Substitutions in a minibinder against a Bacteroidota DUF4286 domain-containing protein

A phenylalanine projects from a strand of the target, a DUF4286 domain-containing protein from Bacteroidota, and faces a helix of a 93-residue minibinder. All structures and outcomes described here reflect how a computational model sees the interface, and none comes from an experiment.

Target sequence: MVIYNVTTHVESSIEDSWLNWMKEKHLPEMLATKKFKAARIFKIISENDKGGVSYATQYHCDNRNSLEQYLNDFAVKLREDAVNKFGDRILSFRTELELIVQQP

Starting design: GEQELSRDEVLAELARVEAILEARPQPLAAVAAGAVRGIMAAARGAPDRYRFLLDIDLDASEDVTGPLSLHIILKRFDGDGQVGDYEFEVHFS

Modelled complex:
Amino acid sequence: MVIYNVTTHVESSIEDSWLNWMKEKHLPEMLATKKFKAARIFKIISENDKGGVSYATQYHCDNRNSLEQYLNDFAVKLREDAVNKFGDRILSFRTELELIVQQP
Amino acid sequence: GEQELSRDEVLAELARVEAILEARPQPLAAVAAGAVRGIMAAARGAPDRYRFLLDIDLDASEDVTGPLSLHIILKRFDGDGQVGDYEFEVHFS
Repeated sequence: MVIYNVTTHVESSIEDSWLNWMKEKHLPEMLATKKFKAARIFKIISENDKGGVSYATQYHCDNRNSLEQYLNDFAVKLREDAVNKFGDRILSFRTELELIVQQP
Repeated sequence: GEQELSRDEVLAELARVEAILEARPQPLAAVAAGAVRGIMAAARGAPDRYRFLLDIDLDASEDVTGPLSLHIILKRFDGDGQVGDYEFEVHFS
């Protein structure tokens, strides 16, 4: 099991707009690729002294091949949508997580 | 383009990007420089046997108040097995 994790730092001024766009448009479009089974957004609870807030959006993939297909076939367009709408008021940090251990 | 580099070469490339971001007045520039330092830490802390592939796409105006587009991908390998990647993206208009 692989988690595609996107950490987005969002200026406070556009936080509500970004969350609404994520919920109403972007997450549905990501799921519509059929490469992810589920998506969850978490607010990162930490000190945010730089005028913004960070969120972790985690997309559940069955395997790494599904993630690779997303990256090859869909990522450029879907990432451009975010850049076009929110431009210089967000930044993105992306990592791939593999489940190693789960206890209950 | 994506390029295989030694640890020291990765750190040198990322340090140049960090300096460019540190010179920028945009509100998110300091946050972006911090993210680049995080990627540097990942390279610095890796075992010596790891190989690195680095892809930096940077388009920055000479005017520090002008546009900048940055996309970084660092992949780390233990032999032929990828053990992780780090990707960072920011744009200033």

The binder's third strand pairs through its backbone with target S92 and R94, while its second helix lies across target L91 and F93. Each design is made from, and compared with, the best one so far, called the parent.

(1) Changing binder E to T at position 89 and H to R at position 91 lowers the ranking. In the parent's third strand, E89 forms a salt bridge with target R94 and H91 rests against target V83. The variant cannot be placed reliably. Removing an acid and adding a base near a target arginine may be unfavorable, but neither substitution is tested alone.

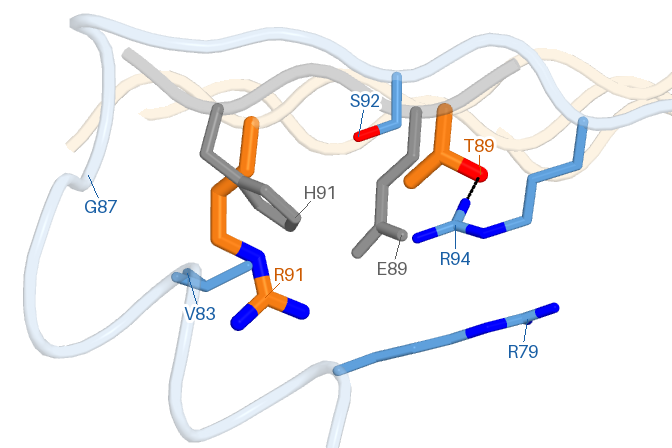
E to T at position 89 and H to R at position 91, with old side chains gray, new ones orange and target residues, including V83, S92 and R94, blue. Only one of the repeated predictions is pictured each time, with dashes for its possible hydrogen bonds; the text goes by what most predictions agree on, which may be fewer bonds.

(2) With S to N at binder position 93, the ranking is about the same. The loop serine hydrogen-bonds to target D88, whereas asparagine only grazes it, and binder V31 loses contact with target K50. These contacts appear to matter little here. The parent is kept.

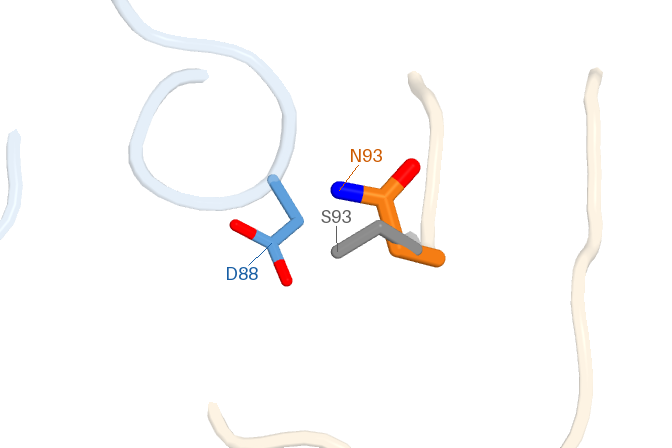
S to N at position 93, beside target D88.

(3) H to W at binder position 91 ranks level with the parent and is not adopted. Either ring leans on target V83, so the strand seems to accommodate extra bulk without benefit. A backbone hydrogen bond between binder S93 and target D88 disappears.

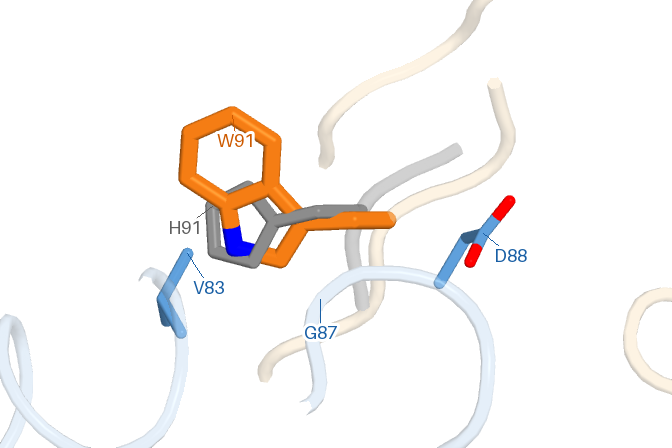
H to W at position 91, with target V83, G87 and D88.

(4) F to Y at binder position 88 is expected to give a weaker binder. The phenylalanine reaches from the strand to target L91 and F93, while the tyrosine design has no dependable binding geometry. The added hydroxyl may crowd this nonpolar patch or be buried without a partner.

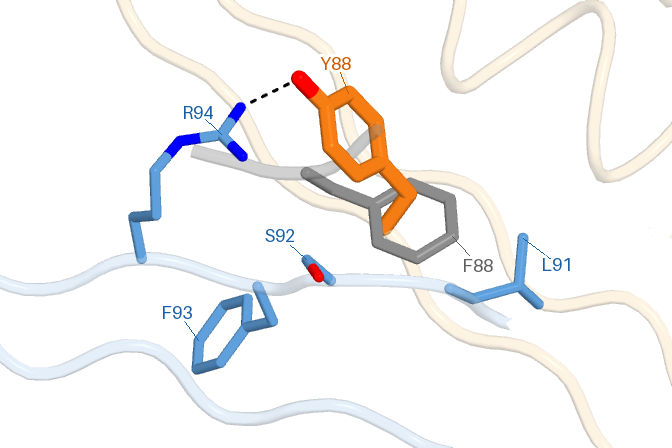
F to Y at position 88, with target L91, S92, F93 and R94.

(5) The design with D to R at binder position 85 ranks far higher and becomes the parent. Aspartate on the third strand holds its negative charge close to target E96. Arginine keeps contact with E96 and also reaches target L71, so relief of repulsion and added packing probably explain the gain.

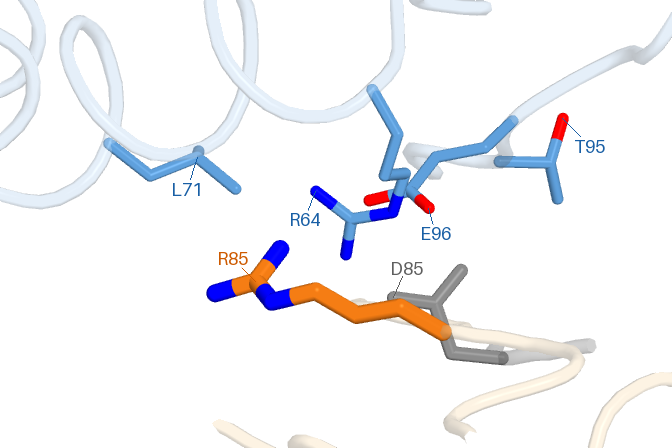
D to R at position 85, with target R64, L71, T95 and E96.

(6) A far lower ranking follows E to L at binder position 87. Leucine preserves the backbone hydrogen bond and packing with target R94 but gives up glutamate's salt bridges to target R79 and R94, suggesting that the charge is important. Binder R85 gains salt bridges to target E68 and E96, though it also approaches the like-charged target R64.

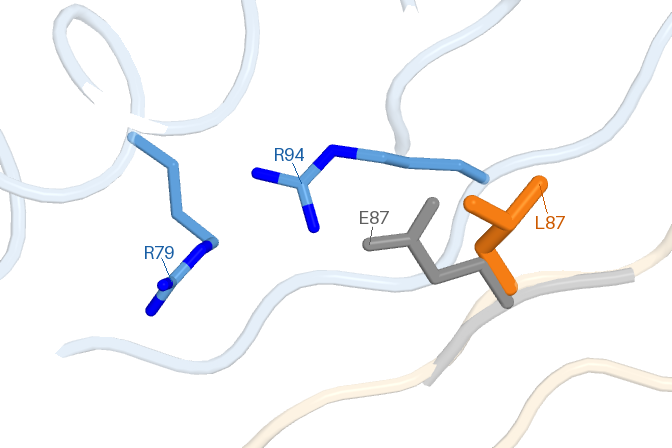
E to L at position 87, with target R79 and R94.

(7) Combining L to A at binder position 28 with R to P at position 85 is expected to weaken binding greatly. The parent's helical L28 nestles against target R89, I90 and L91, and its R85 meets target L71 and E96. No reliable complex emerges for the variant. Alanine removes packing surface and proline can distort a strand, so either could be responsible.

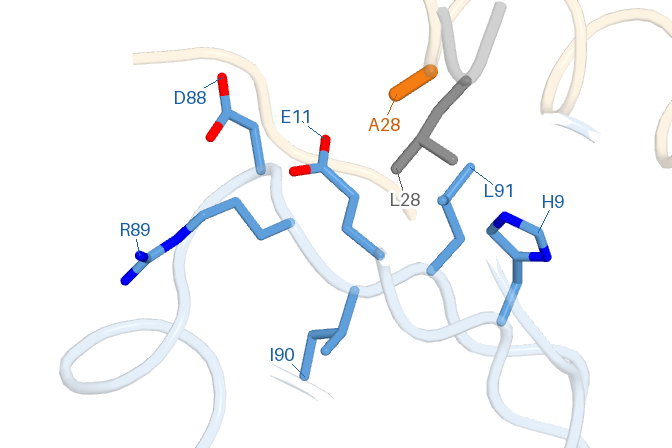
L to A at position 28, with target residues including R89, I90 and L91.

(8) I to W at binder position 39 ranks far lower. Isoleucine on the second helix sits against target F93, and with tryptophan the binder's placement becomes uncertain. The large indole probably does not fit the available space.

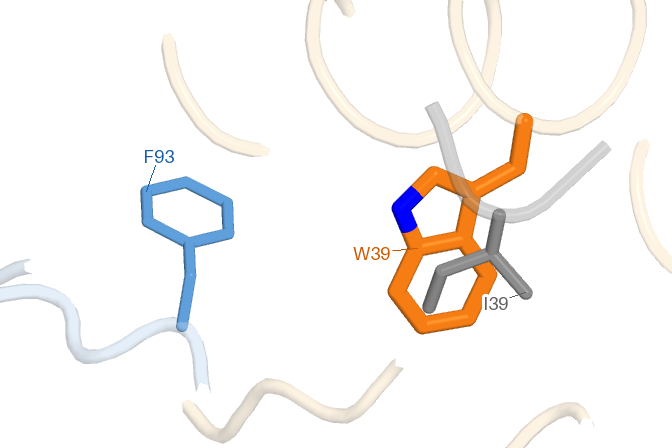
I to W at position 39, beside target F93.

(9) Substituting A to Y at binder position 32 gives a design expected to be a much weaker binder. The helical alanine only brushes target L91, and the tyrosine design has no well-defined docking arrangement. A light contact need not imply spare room, and this position may require a small side chain.

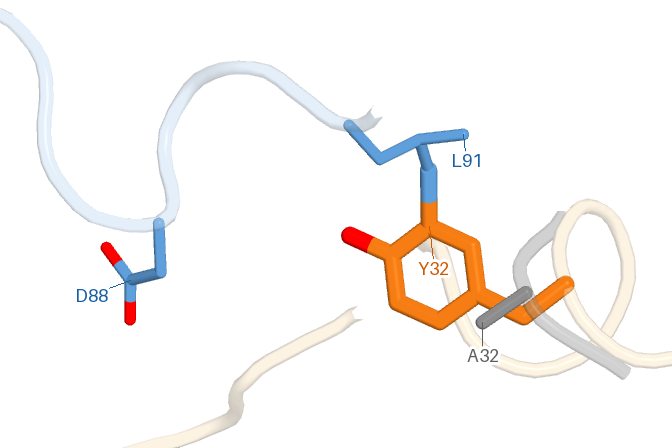
A to Y at position 32, with target D88 and L91.

(10) Together, E to Y at binder position 87 and E to M at position 89 rank far below the parent. These glutamates supply the strand's salt bridges to target R79 and R94, and the contacts of their replacements cannot be assigned with confidence. The result agrees with the loss of charge in design 6, although the share due to position 89 is unknown.

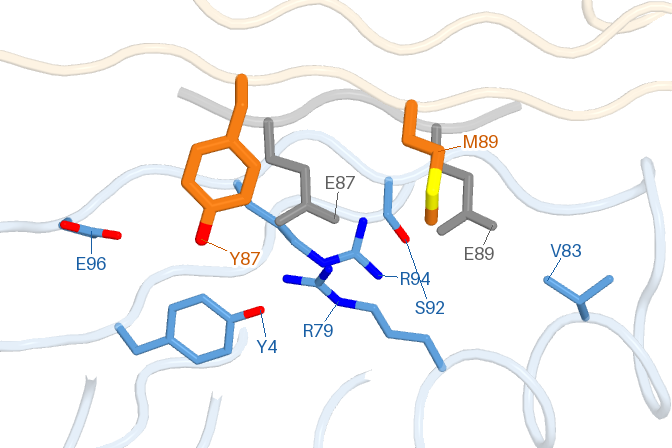
E to Y at position 87 and E to M at position 89, with target residues including R79, S92 and R94.

(11) L to R at binder position 28 ranks lower. Arginine retains leucine's contacts with target R89, I90 and L91, adds packing against target H9 and E11, and hydrogen-bonds to target H9 and D88. The contacts alone do not explain the decline. One possibility is the cost of partly burying a positive charge near target R89.

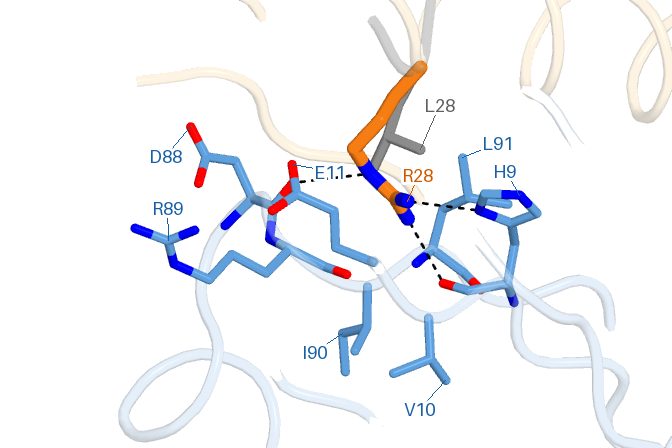
L to R at position 28, with target residues including H9, E11, D88 and R89.

(12) Q to D at binder position 82 leaves the ranking essentially unchanged, and the parent stands. The strand glutamine skims target R64, E68 and E96. Aspartate forms a salt bridge with R64 but lies near the acidic E68 and E96, so attraction and repulsion may cancel. Binder R85 also gains a salt bridge to target E96.

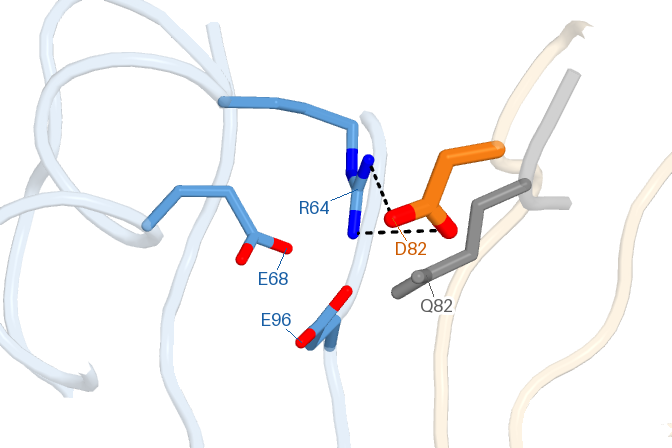
Q to D at position 82, with target R64, E68 and E96.

(13) The design carrying L to S at binder position 28 and I to G at position 39 ranks far lower. It lacks the helical side chains that meet target R89, I90, L91 and F93, and its position on the target is unresolved. Lost nonpolar packing is a likely cause, and glycine may also loosen the helix, but the effects cannot be separated.

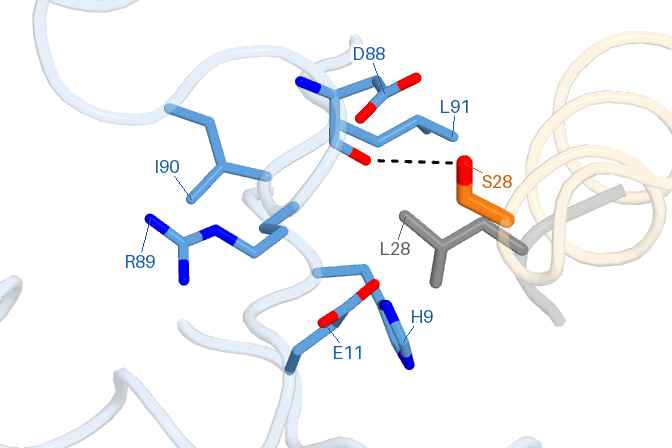
L to S at position 28, with target residues including R89, I90 and L91.

(14) G to T at binder position 38 is expected to make a stronger binder and is carried forward. Glycine has no consistent target contact, whereas threonine presses against target F93. The new side chain presumably extends the helix's coverage of that ring beside binder I39.

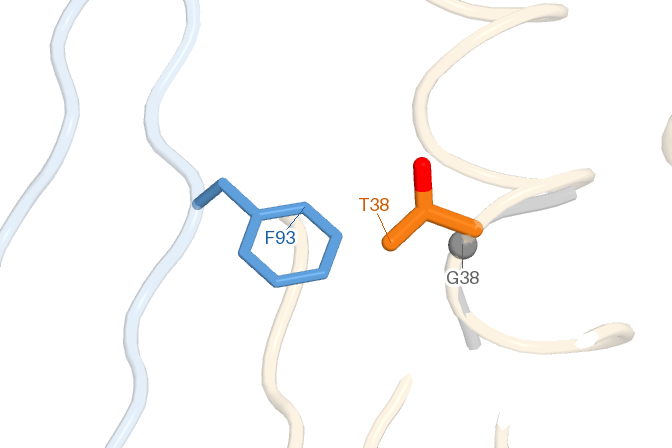
G to T at position 38, beside target F93.

(15) With F to L at binder position 88, the design ranks higher and replaces the parent. Leucine keeps the contacts with target L91 and F93 and drops that with target S92, while binder A30 now meets target K50. Considered alongside the tyrosine in design 4, this suggests that a smaller nonpolar side chain lets the surfaces fit together better.

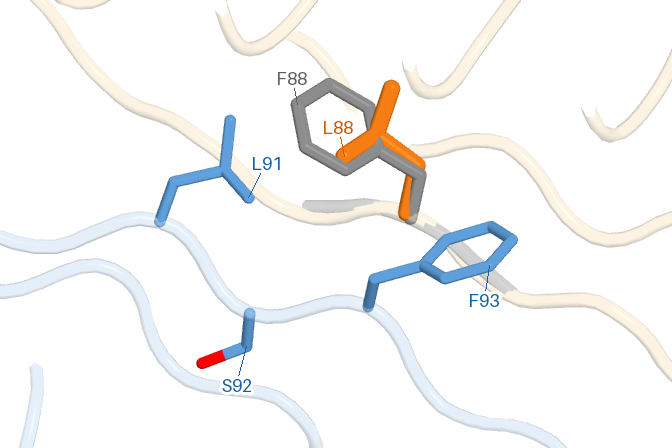
F to L at position 88, with target L91, S92 and F93.

(16) Pairing G to E at binder position 34 with F to I at position 92 raises the ranking, and both are kept. Where the helical glycine has no steady partner, glutamate forms a salt bridge with target K50. Strand position 92 makes only marginal contact with target D88 before and after, and binder L28 loses contact with target R89. The salt bridge is a plausible contributor, but neither substitution is isolated.

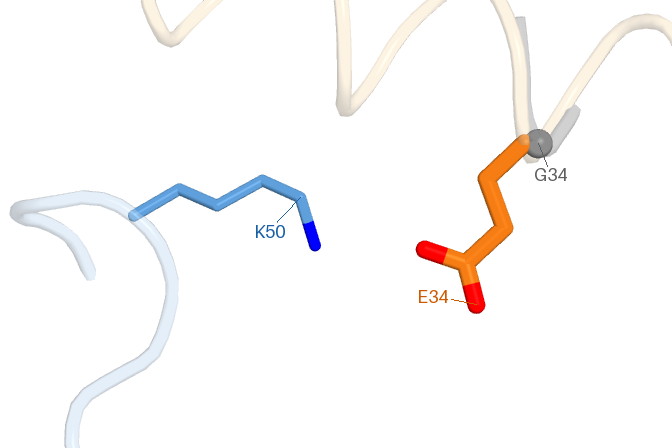
G to E at position 34, beside target K50.

Design 16 is the best overall. It carries binder E34, T38, R85, L88 and I92, ranks far higher than the starting design, and has a confidently predicted interface.

Final design: GEQELSRDEVLAELARVEAILEARPQPLAAVAAEAVRTIMAAARGAPDRYRFLLDIDLDASEDVTGPLSLHIILKRFDGDGQVGRYELEVHIS

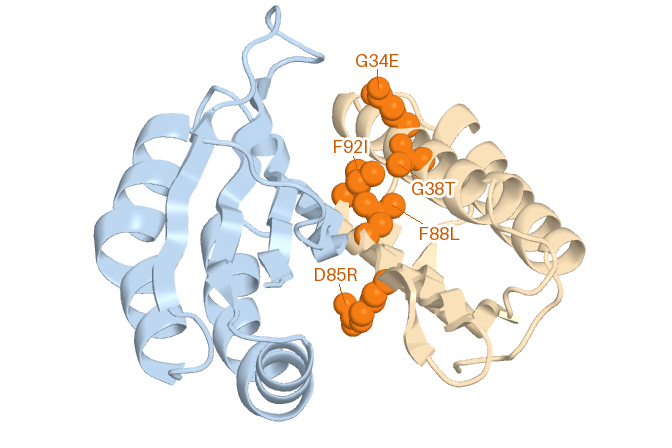
The final complex, with the target pale blue, the binder pale orange and side chains that differ from the start as orange spheres.

The predictions favor a binder that pairs a strand with target S92 and R94 and covers target L91 and F93 with modestly sized, largely nonpolar side chains. Binder V31, A35, T38, I39, L88 and V90 provide this cover, with L28 alongside on target I90. Around that core they favor complementary charge: glutamate at binder position 87 for target R79 and R94, and arginine at position 85 near target E96. Glutamates at binder positions 89 and 34, facing target R94 and K50 respectively, fit the pattern, although they are varied only in combination.

The predictions are largely indifferent to the single substitutions tried at binder positions 82, 91 and 93. They disfavor aspartate at 85, loss of the acid at 87, arginine at 28, tyrosine at 88, large aromatic rings at 32 or 39, and trimming 28 and 39 together.